Student: The target is carboxymuconolactone decarboxylase: MSLDMSTRTARAVALLKESPETLDGFLKLSQIFESTTLDPHSRETVVLTVAERNQCHLCVDMHEAKMAALGPAPDAERLAAVRLFTLRVLASAGAVSDEELAAFEAAGHTRRNALEVVLGIGAYTLSTFANRLTRAA

The starting binder is a nanobody: QVKLEESGGGLVQAGGSLRLSCAASGRTLGRLDMGWFRQTPGKERELVAAIEALGGILHYADSVKGRFTISRDNAKSTVYLQMNSLKPEDTAVYYCAAHDVVDDDDYWGPGTQVTVSS

In silico complex, binder last:
């Protein structure tokens, strides 16, 4: 018996199923990212930053909804630092300066969090590139 | 192969609460859309609540909105159904179900009885 519990996952990943390995890989990375020590608001900030930069409008819409469901963020300055750091990693291909890393840490984030931002960038570059390539919206 | 094992069912008085658990083995939750169905004698299975592989809430039946909450714990490979303000009409066998979004396979747990006394 086929279960029809959702159209949302099917829509978001419909064309990735052309490569079951690519779909499986993304789902694993996404699950690992959700288990990181970044707080939920920071995790969604990373994803939104990647989706906006990679112009994946479907991804932006989905993750804006997820961010809204989290409610108000307790620390807006901490999220602004995550967004800026994510943009700097993307722009420099990971070659952020010592000053930029120190500023990220001074905003209350850890070195572990910096690596977790990189994980989120990897996972959501995969999905946003794949969605753009397959014209999923 | 995915195996689903439910727990937490039983007898409870109206107005009470129960928490159902569904442990999944063989796959991480990140590939599985998961949900809870219930069935009373003489009726078809009803989808009660569902949570997508990517973590978003997919569905609540109208009859349970505001009273039941589905959630997932990826570290424990477990999906929960928190059932509050239980009514006699919630009496049913509750089945955990999973859909693997990569290979489209479906899996069912053996079911757990929930009985709500008036």
């Amino acid at each position: 018996m086929s279960l029809d519990m959702s159209t949302r996952t099917a829509r978001a990943v419909a064309l990735l199923k052309e490569s079951p390995e690519t779909l499986d890989g993304f789902l694993k990375l996404s699950q690992i990212f959700e288990s990181t020590t970044l707080d939920p608001h920071s995790r969604e900030t990373v994803v939104l930053t990647v989706a906006e930069r990679n112009q994946c409008h479907l991804c932006v819409d989905m993750h804006e909804a997820k961010m809204a469901a989290l409610g108000p963020a307790p620390d807006a300055e901490r999220l602004a630092a995550v967004r800026l750091f994510t943009l700097r990693v993307l722009a420099s291909a990971g070659a952020v300066s010592d000053e930029e890393l120190a500023a990220f840490e001074a905003a209350g984030h850890t070195r572990r969090n910096a690596l977790e931002v990189v994980l989120g960038i990897g996972a959501y570059t995969l999905s946003t590139f794949a969605n753009r390539l397959t014209r999923a919206a | 192969q995915v195996k689903l094992e439910e727990s937490g069912g039983g007898l409870v008085q109206a107005g009470g609460s129960l928490r159902l658990s569904c442990a999944a083995s063989g796959r991480t939750l990140g590939r599985l859309d998961m949900g809870w169905f219930r069935q009373t004698p003489g009726k078809e299975r009803e989808l009660v609540a569902a949570i997508e592989a990517l973590g978003g809430i997919l569905h609540y039946a109208d009859s349970v909105k505001g009273r039941f909450t589905i959630s997932r714990d990826n570290a424990k490979s477990t999906v929960y159904l928190q059932m509050n303000s239980l009514k006699p009409e919630d009496t049913a066998v509750y089945y955990c179900a999973a859909h693997d979004v990569v290979d489209d396979d479906d899996y069912w747990g053996p079911g757990t009885q929930v009985t709500v006394s008036s």

How does it sit?

Tutor: Every structure and binding effect here is computed, not measured. Numbering runs sequentially along each chain, with no antibody scheme.

In CDR1, Arg31 forms a salt bridge with target Asp24. In CDR2, Glu52 hydrogen-bonds to target Thr9, and Leu54 rests against target Phe26 and Leu27. CDR3 sets Val102 against target Leu23 and Asp24 and pairs Asp104 with target Lys17. Away from these helical residues, Leu3 in the target's N-terminal loop nestles against framework Phe37 and Trp108.

Student: With that as the template, what does Leu29Gln in CDR1 do?

Tutor: Predicted binding is essentially unchanged. Leucine only grazes target Gln31, and glutamine only grazes Lys28 and Gln31, suggesting a peripheral position. The pose shifts, trading some contacts elsewhere, and the template stays.

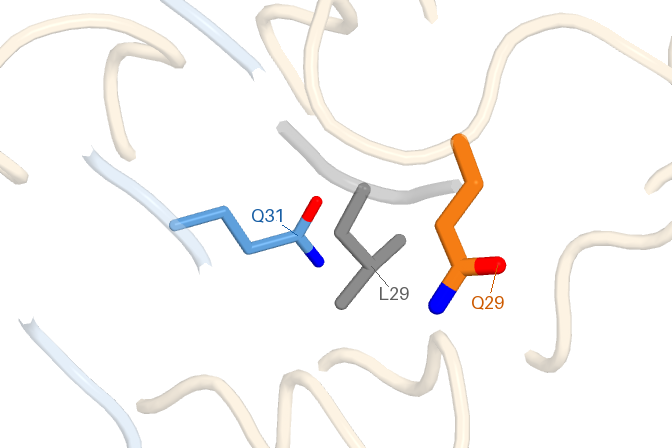
Leu29Gln near target Gln31, with the old binder overlaid on the new pose, the old side chain gray, the new one orange and target residues blue. These views use one predicted model apiece and draw its polar contacts as dashes; the discussion ignores those that don't recur across predictions.

Student: And Leu54His in CDR2?

Tutor: It is predicted to weaken binding greatly. Leucine lies against target Phe26 and Leu27, whereas the variant cannot be placed reliably. That hydrophobic patch probably suits a polar ring poorly.

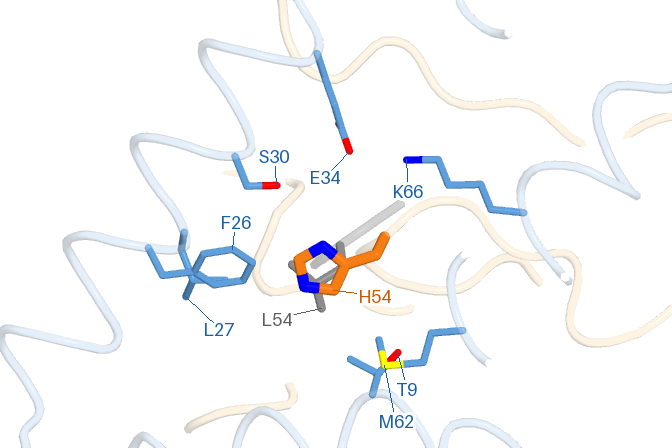
Leu54His with target residues including Phe26 and Leu27.

Student: What about Gly30Asn, Glu52Leu and Val102Ile, one in each CDR?

Tutor: Predicted binding is reduced. In the template, Gly30 skims target Leu27 and Gln31, Glu52 bonds to Thr9, and Val102 meets Leu23 and Asp24. Leucine cannot make that side-chain hydrogen bond, but the variant's pose is uncertain and no single change can be blamed.

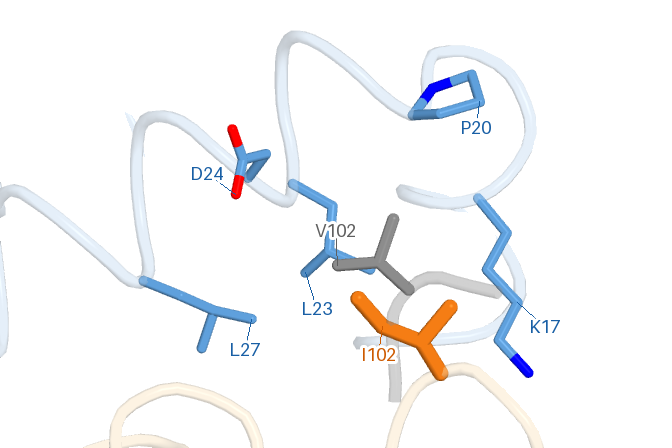
Val102Ile with target Pro20, Leu23 and Asp24.

Student: How does Gly30Tyr in CDR1 fare?

Tutor: It is predicted to strengthen binding greatly. Where glycine hardly reaches the helix, tyrosine lies along target Asp24, Leu27, Lys28 and Gln31 and hydrogen-bonds to Asp24. Its broad ring and polar tip apparently outweigh what is lost as the pose shifts, including binder Asp33's bond to target Thr9. This variant becomes the template.

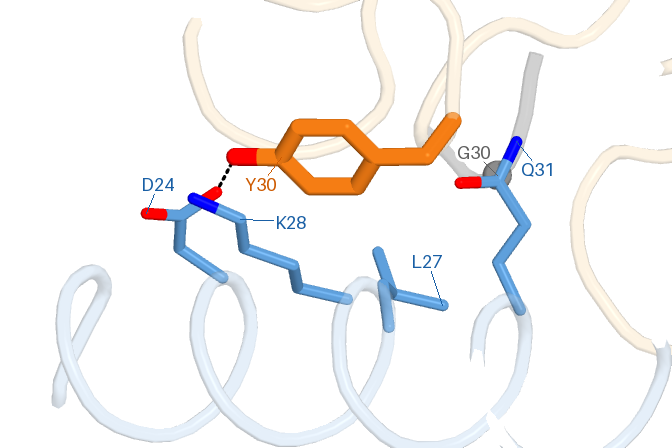
Gly30Tyr with target Asp24, Leu27, Lys28 and Gln31.

Student: What happens with Arg31His in CDR1 and His99Met in CDR3?

Tutor: The pair is predicted to destabilize the complex severely. His31 still touches target Asp24 and Leu27, but a hydrogen bond replaces the salt bridge. Met99 sits more firmly against target Leu3, and the pose moves. Losing the positive charge beside Asp24 is a plausible cause, though the changes are not separated.

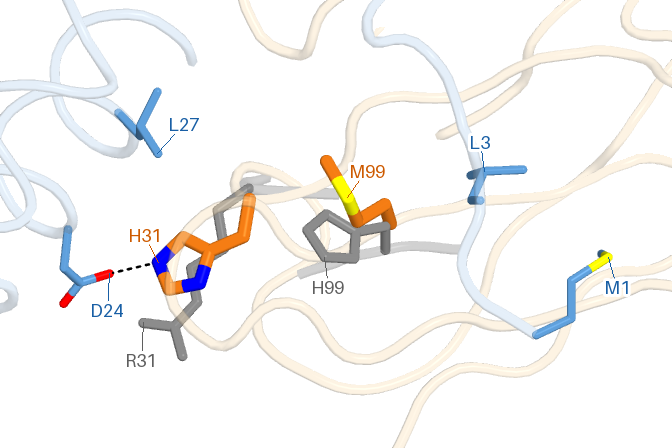
Arg31His and His99Met with target Met1, Leu3, Asp24 and Leu27.

Student: And Ala98Val with Val102Pro, both in CDR3?

Tutor: Predicted binding is sharply reduced. Position 98 only brushes target Leu3 either way. Pro102 keeps valine's contacts and adds target Leu27, but the pose shifts and binder Val101 loses its backbone hydrogen bond to target Lys17. Proline's rigid ring may distort the loop.

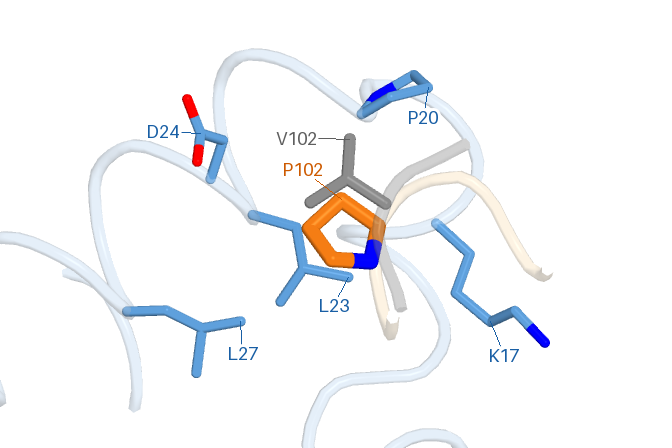
Val102Pro with target Lys17, Pro20, Leu23, Asp24 and Leu27.

Student: What does Val102Ile do alone?

Tutor: It leaves predicted binding about the same, so valine stays. In a shifted pose, isoleucine keeps target Leu23 and Asp24 but leaves Pro20. The extra carbon seems to be tolerated without adding anything.

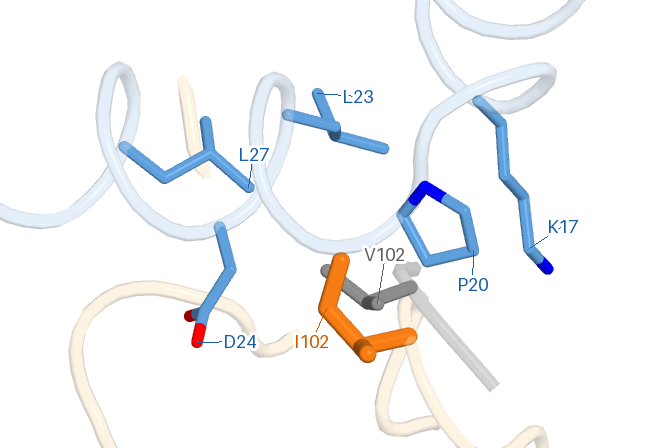
Val102Ile with target Pro20, Leu23, Asp24 and Leu27.

Student: How about Tyr30Gly, Glu52Ile and Leu54Ile?

Tutor: Together they are predicted to weaken binding substantially. Gly30 offers only a backbone bond to target Gln31. Ile52 trades hydrogen bonds to target Ser6 and Thr9 for contact with Leu3 and Asp4, while Ile54 leaves target Phe26 and Leu27 for Val13. Given the earlier Gly30Tyr result, removing the ring probably contributes.

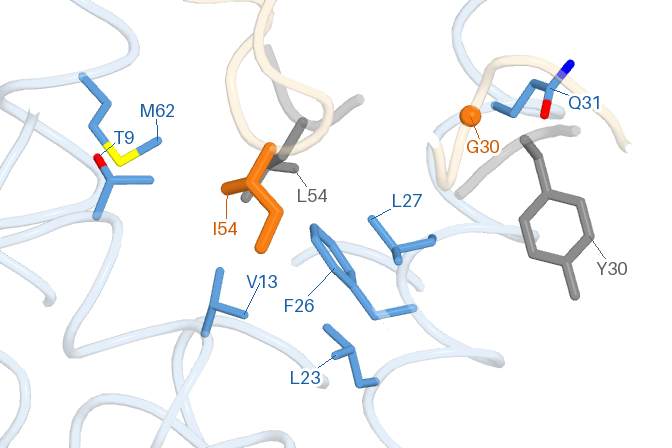
Leu54Ile and Tyr30Gly with target Val13, Phe26, Leu27 and Gln31.

Student: And Arg31Ser, Glu52Arg and Leu54Ile?

Tutor: Predicted binding is much reduced, and no dependable pose emerges. Serine cannot reproduce Arg31's salt bridge to target Asp24, and the other changes alter residues facing target Thr9 and Phe26. Their individual shares are unknown.

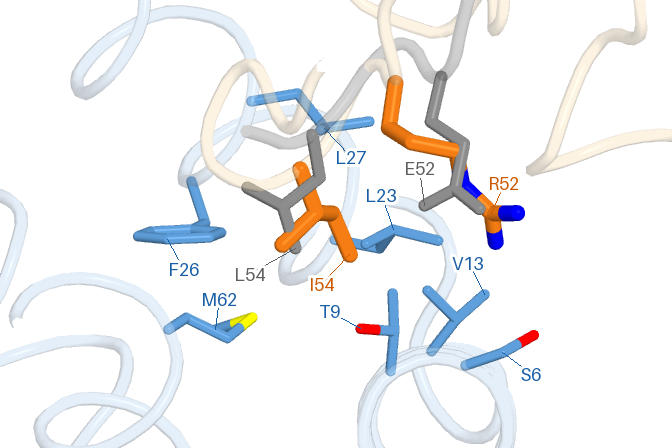
Leu54Ile and Glu52Arg with target Ser6, Thr9, Phe26 and Leu27.

Student: What of Tyr30Arg and Asp33Asn in CDR1, with Asp106Gly in CDR3?

Tutor: This variant is predicted to destabilize the complex greatly. In the template, Tyr30 covers the helix around target Leu27, Asp33 touches target Leu3, and Asp106 scarcely reaches target Met1. Losing tyrosine is again a suspect, but the new pose is too uncertain to interpret.

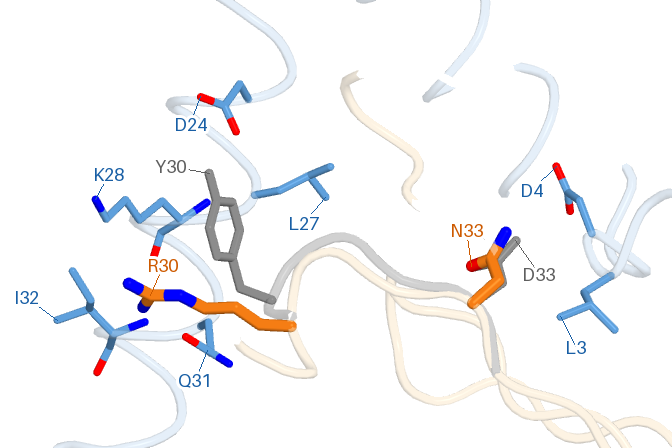
Tyr30Arg and Asp33Asn overlaid on the template's pose, with target Leu3, Asp4, Asp24 and Lys28.

Student: What comes of Glu52Leu and His59Asn in CDR2?

Tutor: Predicted binding is improved. Glu52 bonds to target Ser6 and Thr9 but sits near the like-charged Asp4; leucine instead lies against Leu3 and Asp4. Asn59 keeps histidine's contact with target Met5 and hydrogen-bonds to the backbone of Leu3. Relief of repulsion, the new bond, or both may help here, although Glu52Leu also appears in an earlier unfavorable combination. Both changes enter the template.

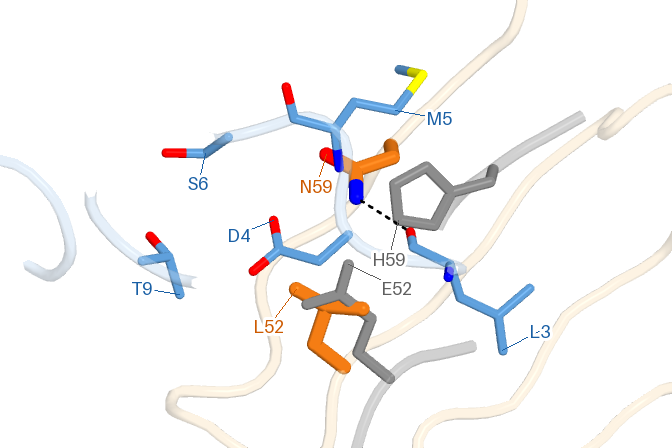
Glu52Leu and His59Asn with target Leu3, Asp4, Met5, Ser6 and Thr9.

Student: And Arg31Lys with the CDR2 change Gly55Gln?

Tutor: They are predicted to weaken binding. Lysine preserves the salt bridge to target Asp24 but loses Leu27. Gln55 bonds to target His63 and Tyr124, replacing glycine's backbone bond to Lys66, and the pose shifts. Charge alone may be insufficient at position 31, but either change could be responsible.

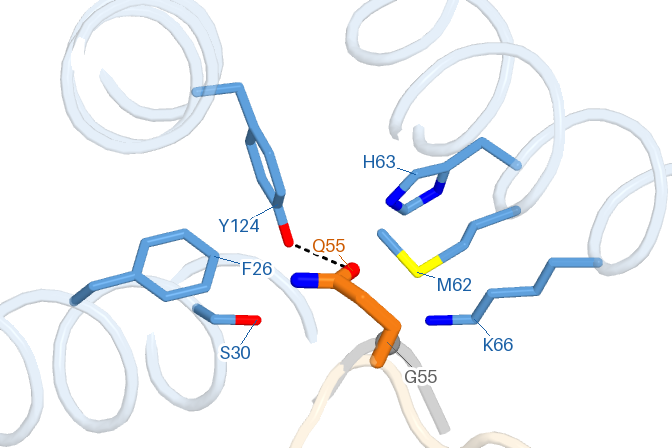
Gly55Gln with target His63, Lys66 and Tyr124.

Student: How do Leu52Ser, Gly55Tyr and Ile57Thr in CDR2 fare?

Tutor: They are predicted to stabilize the complex. Tyr55 gives up the backbone bond to target Lys66, settles against target Leu58 and Met62, and hydrogen-bonds to Asn131. Thr57 bonds to target Thr9, whereas isoleucine touches Met62. Ser52 meets target Met5 instead of Leu3 and Asp4. The loop seems to match this mixed hydrophobic and polar surface better. The credit belongs to the set, and all three are carried forward.

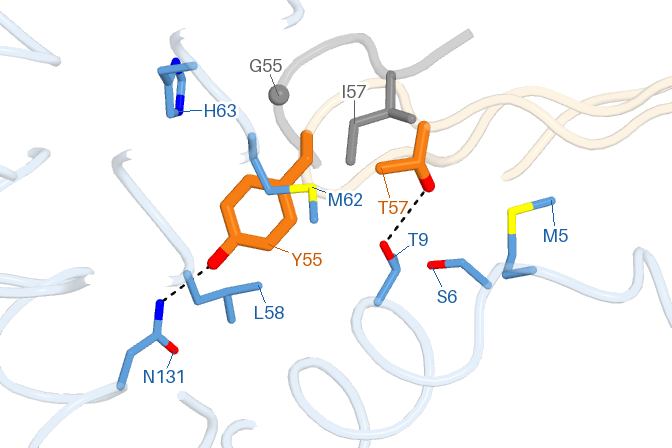
Gly55Tyr and Ile57Thr with target Thr9, Leu58, Met62 and Asn131.

Student: What about Gly35Glu, Ser52Arg and Tyr107His, one per CDR?

Tutor: Predicted binding is greatly reduced. The old residues lie near target Leu3, Met5 and Met1 respectively, while none of the replacements holds a consistent contact. Framework Phe37 and Leu47 also lose target Leu3. Added bulk and charge may dislodge the target's N-terminal loop.

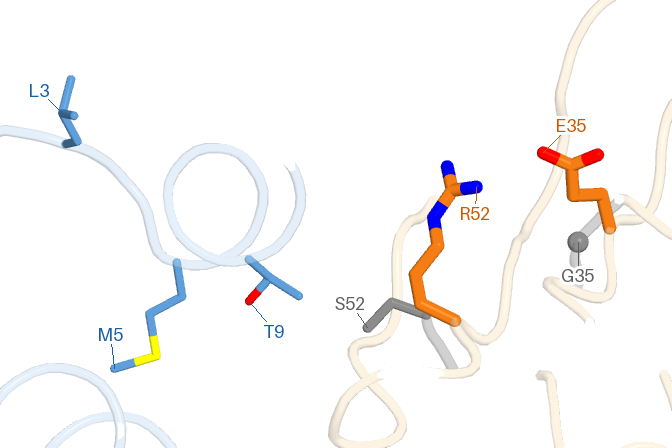
Ser52Arg and Gly35Glu with target Leu3, Met5 and Thr9.

Student: And Tyr107Phe?

Tutor: Predicted binding is effectively unchanged, and the template keeps tyrosine. Either ring merely skims target Met1, so the hydroxyl appears to matter little.

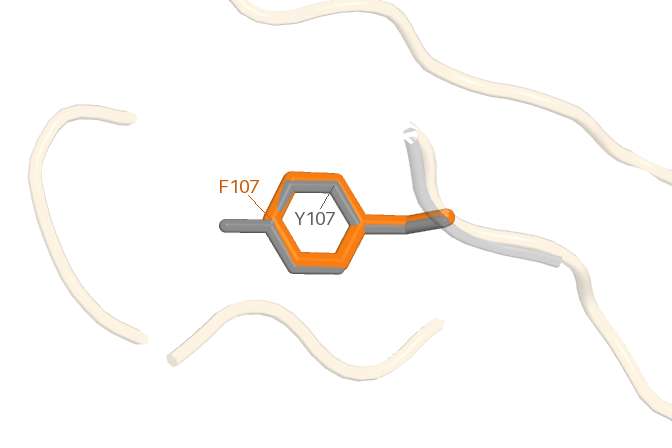
Tyr107Phe, with no target residue close enough to draw.

Student: What do Tyr30Ser, Ser52Phe and His99Gln do?

Tutor: They are predicted to weaken binding markedly. Ser30 retains target Lys28 and Gln31 but loses Asp24 and Leu27. Phe52 adds target Leu3 to Met5, and position 99 stays marginal. Binder Arg31 and Leu54 also lose target Leu27, so uncovering that leucine may be part of the cost.

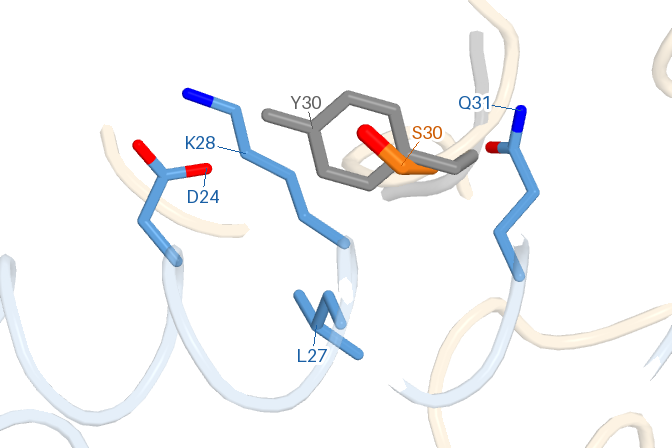
Tyr30Ser with target Asp24, Leu27, Lys28 and Gln31.

Student: And Asp33Glu in CDR1?

Tutor: It is predicted to destabilize the complex strongly. Both acids touch target Met5, so the local contact does not explain it. Elsewhere, binder Leu47 loses target Leu3 and Asp4, and Arg31 fits less closely against target Asp24. The longer side chain may disturb its surroundings.

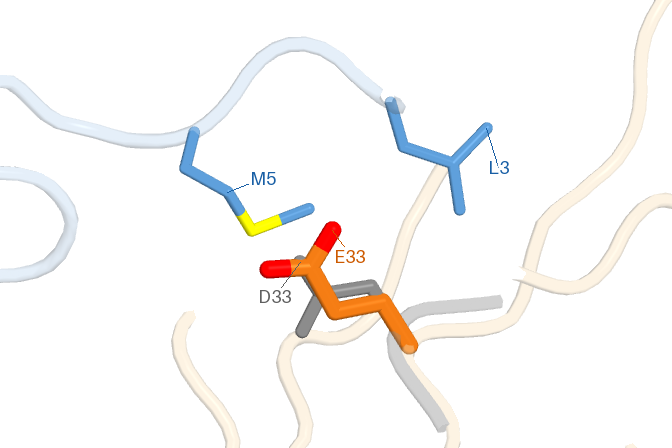
Asp33Glu with target Leu3 and Met5.

Student: Which design is best overall?

Tutor: The one carrying Gly30Tyr, Glu52Ser, Gly55Tyr, Ile57Thr and His59Asn. Its predicted binding is greatly improved over the start, and its interface is confidently modelled.

Its sequence is: QVKLEESGGGLVQAGGSLRLSCAASGRTLYRLDMGWFRQTPGKERELVAAISALYGTLNYADSVKGRFTISRDNAKSTVYLQMNSLKPEDTAVYYCAAHDVVDDDDYWGPGTQVTVSS

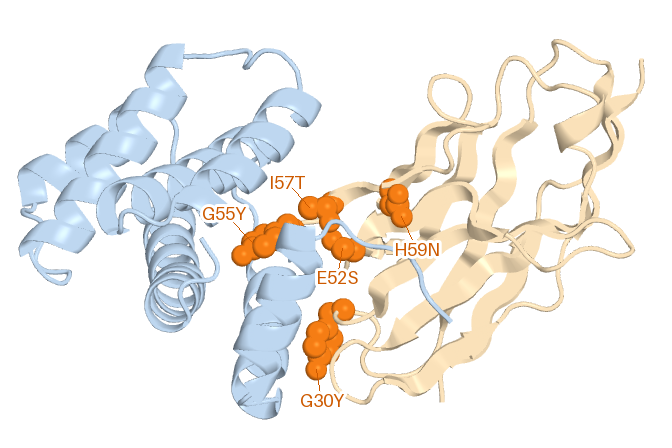
The whole final complex, with the target pale blue, the binder pale orange and side chains differing from the start as orange spheres.

Student: So what does this target want from a binder?

Tutor: The predictions favor covering the helix around target Asp24 and Leu27 with a hydrogen-bonding aromatic at binder position 30, arginine at 31 and hydrophobic leucine at 54. Tyr30 is the only gain isolated by a single change. In CDR3, they favor keeping Val101's backbone bond and Asp104's negative charge beside target Lys17, with valine or isoleucine at 102.

In CDR2, the support comes from combinations: small Ser52, aromatic Tyr55 against target Leu58 and Met62, and polar Thr57 and Asn59 bonding to target Thr9 and the N-terminal backbone. Hydrophobic framework residues Phe37, Leu47 and Trp108 cradle target Met1 and Leu3.

The predictions argue against histidine at 54 and glutamate at 33. Less directly, they also disfavor replacing Tyr30 or Arg31, putting proline at 102, and adding bulky charged residues at 35 and 52.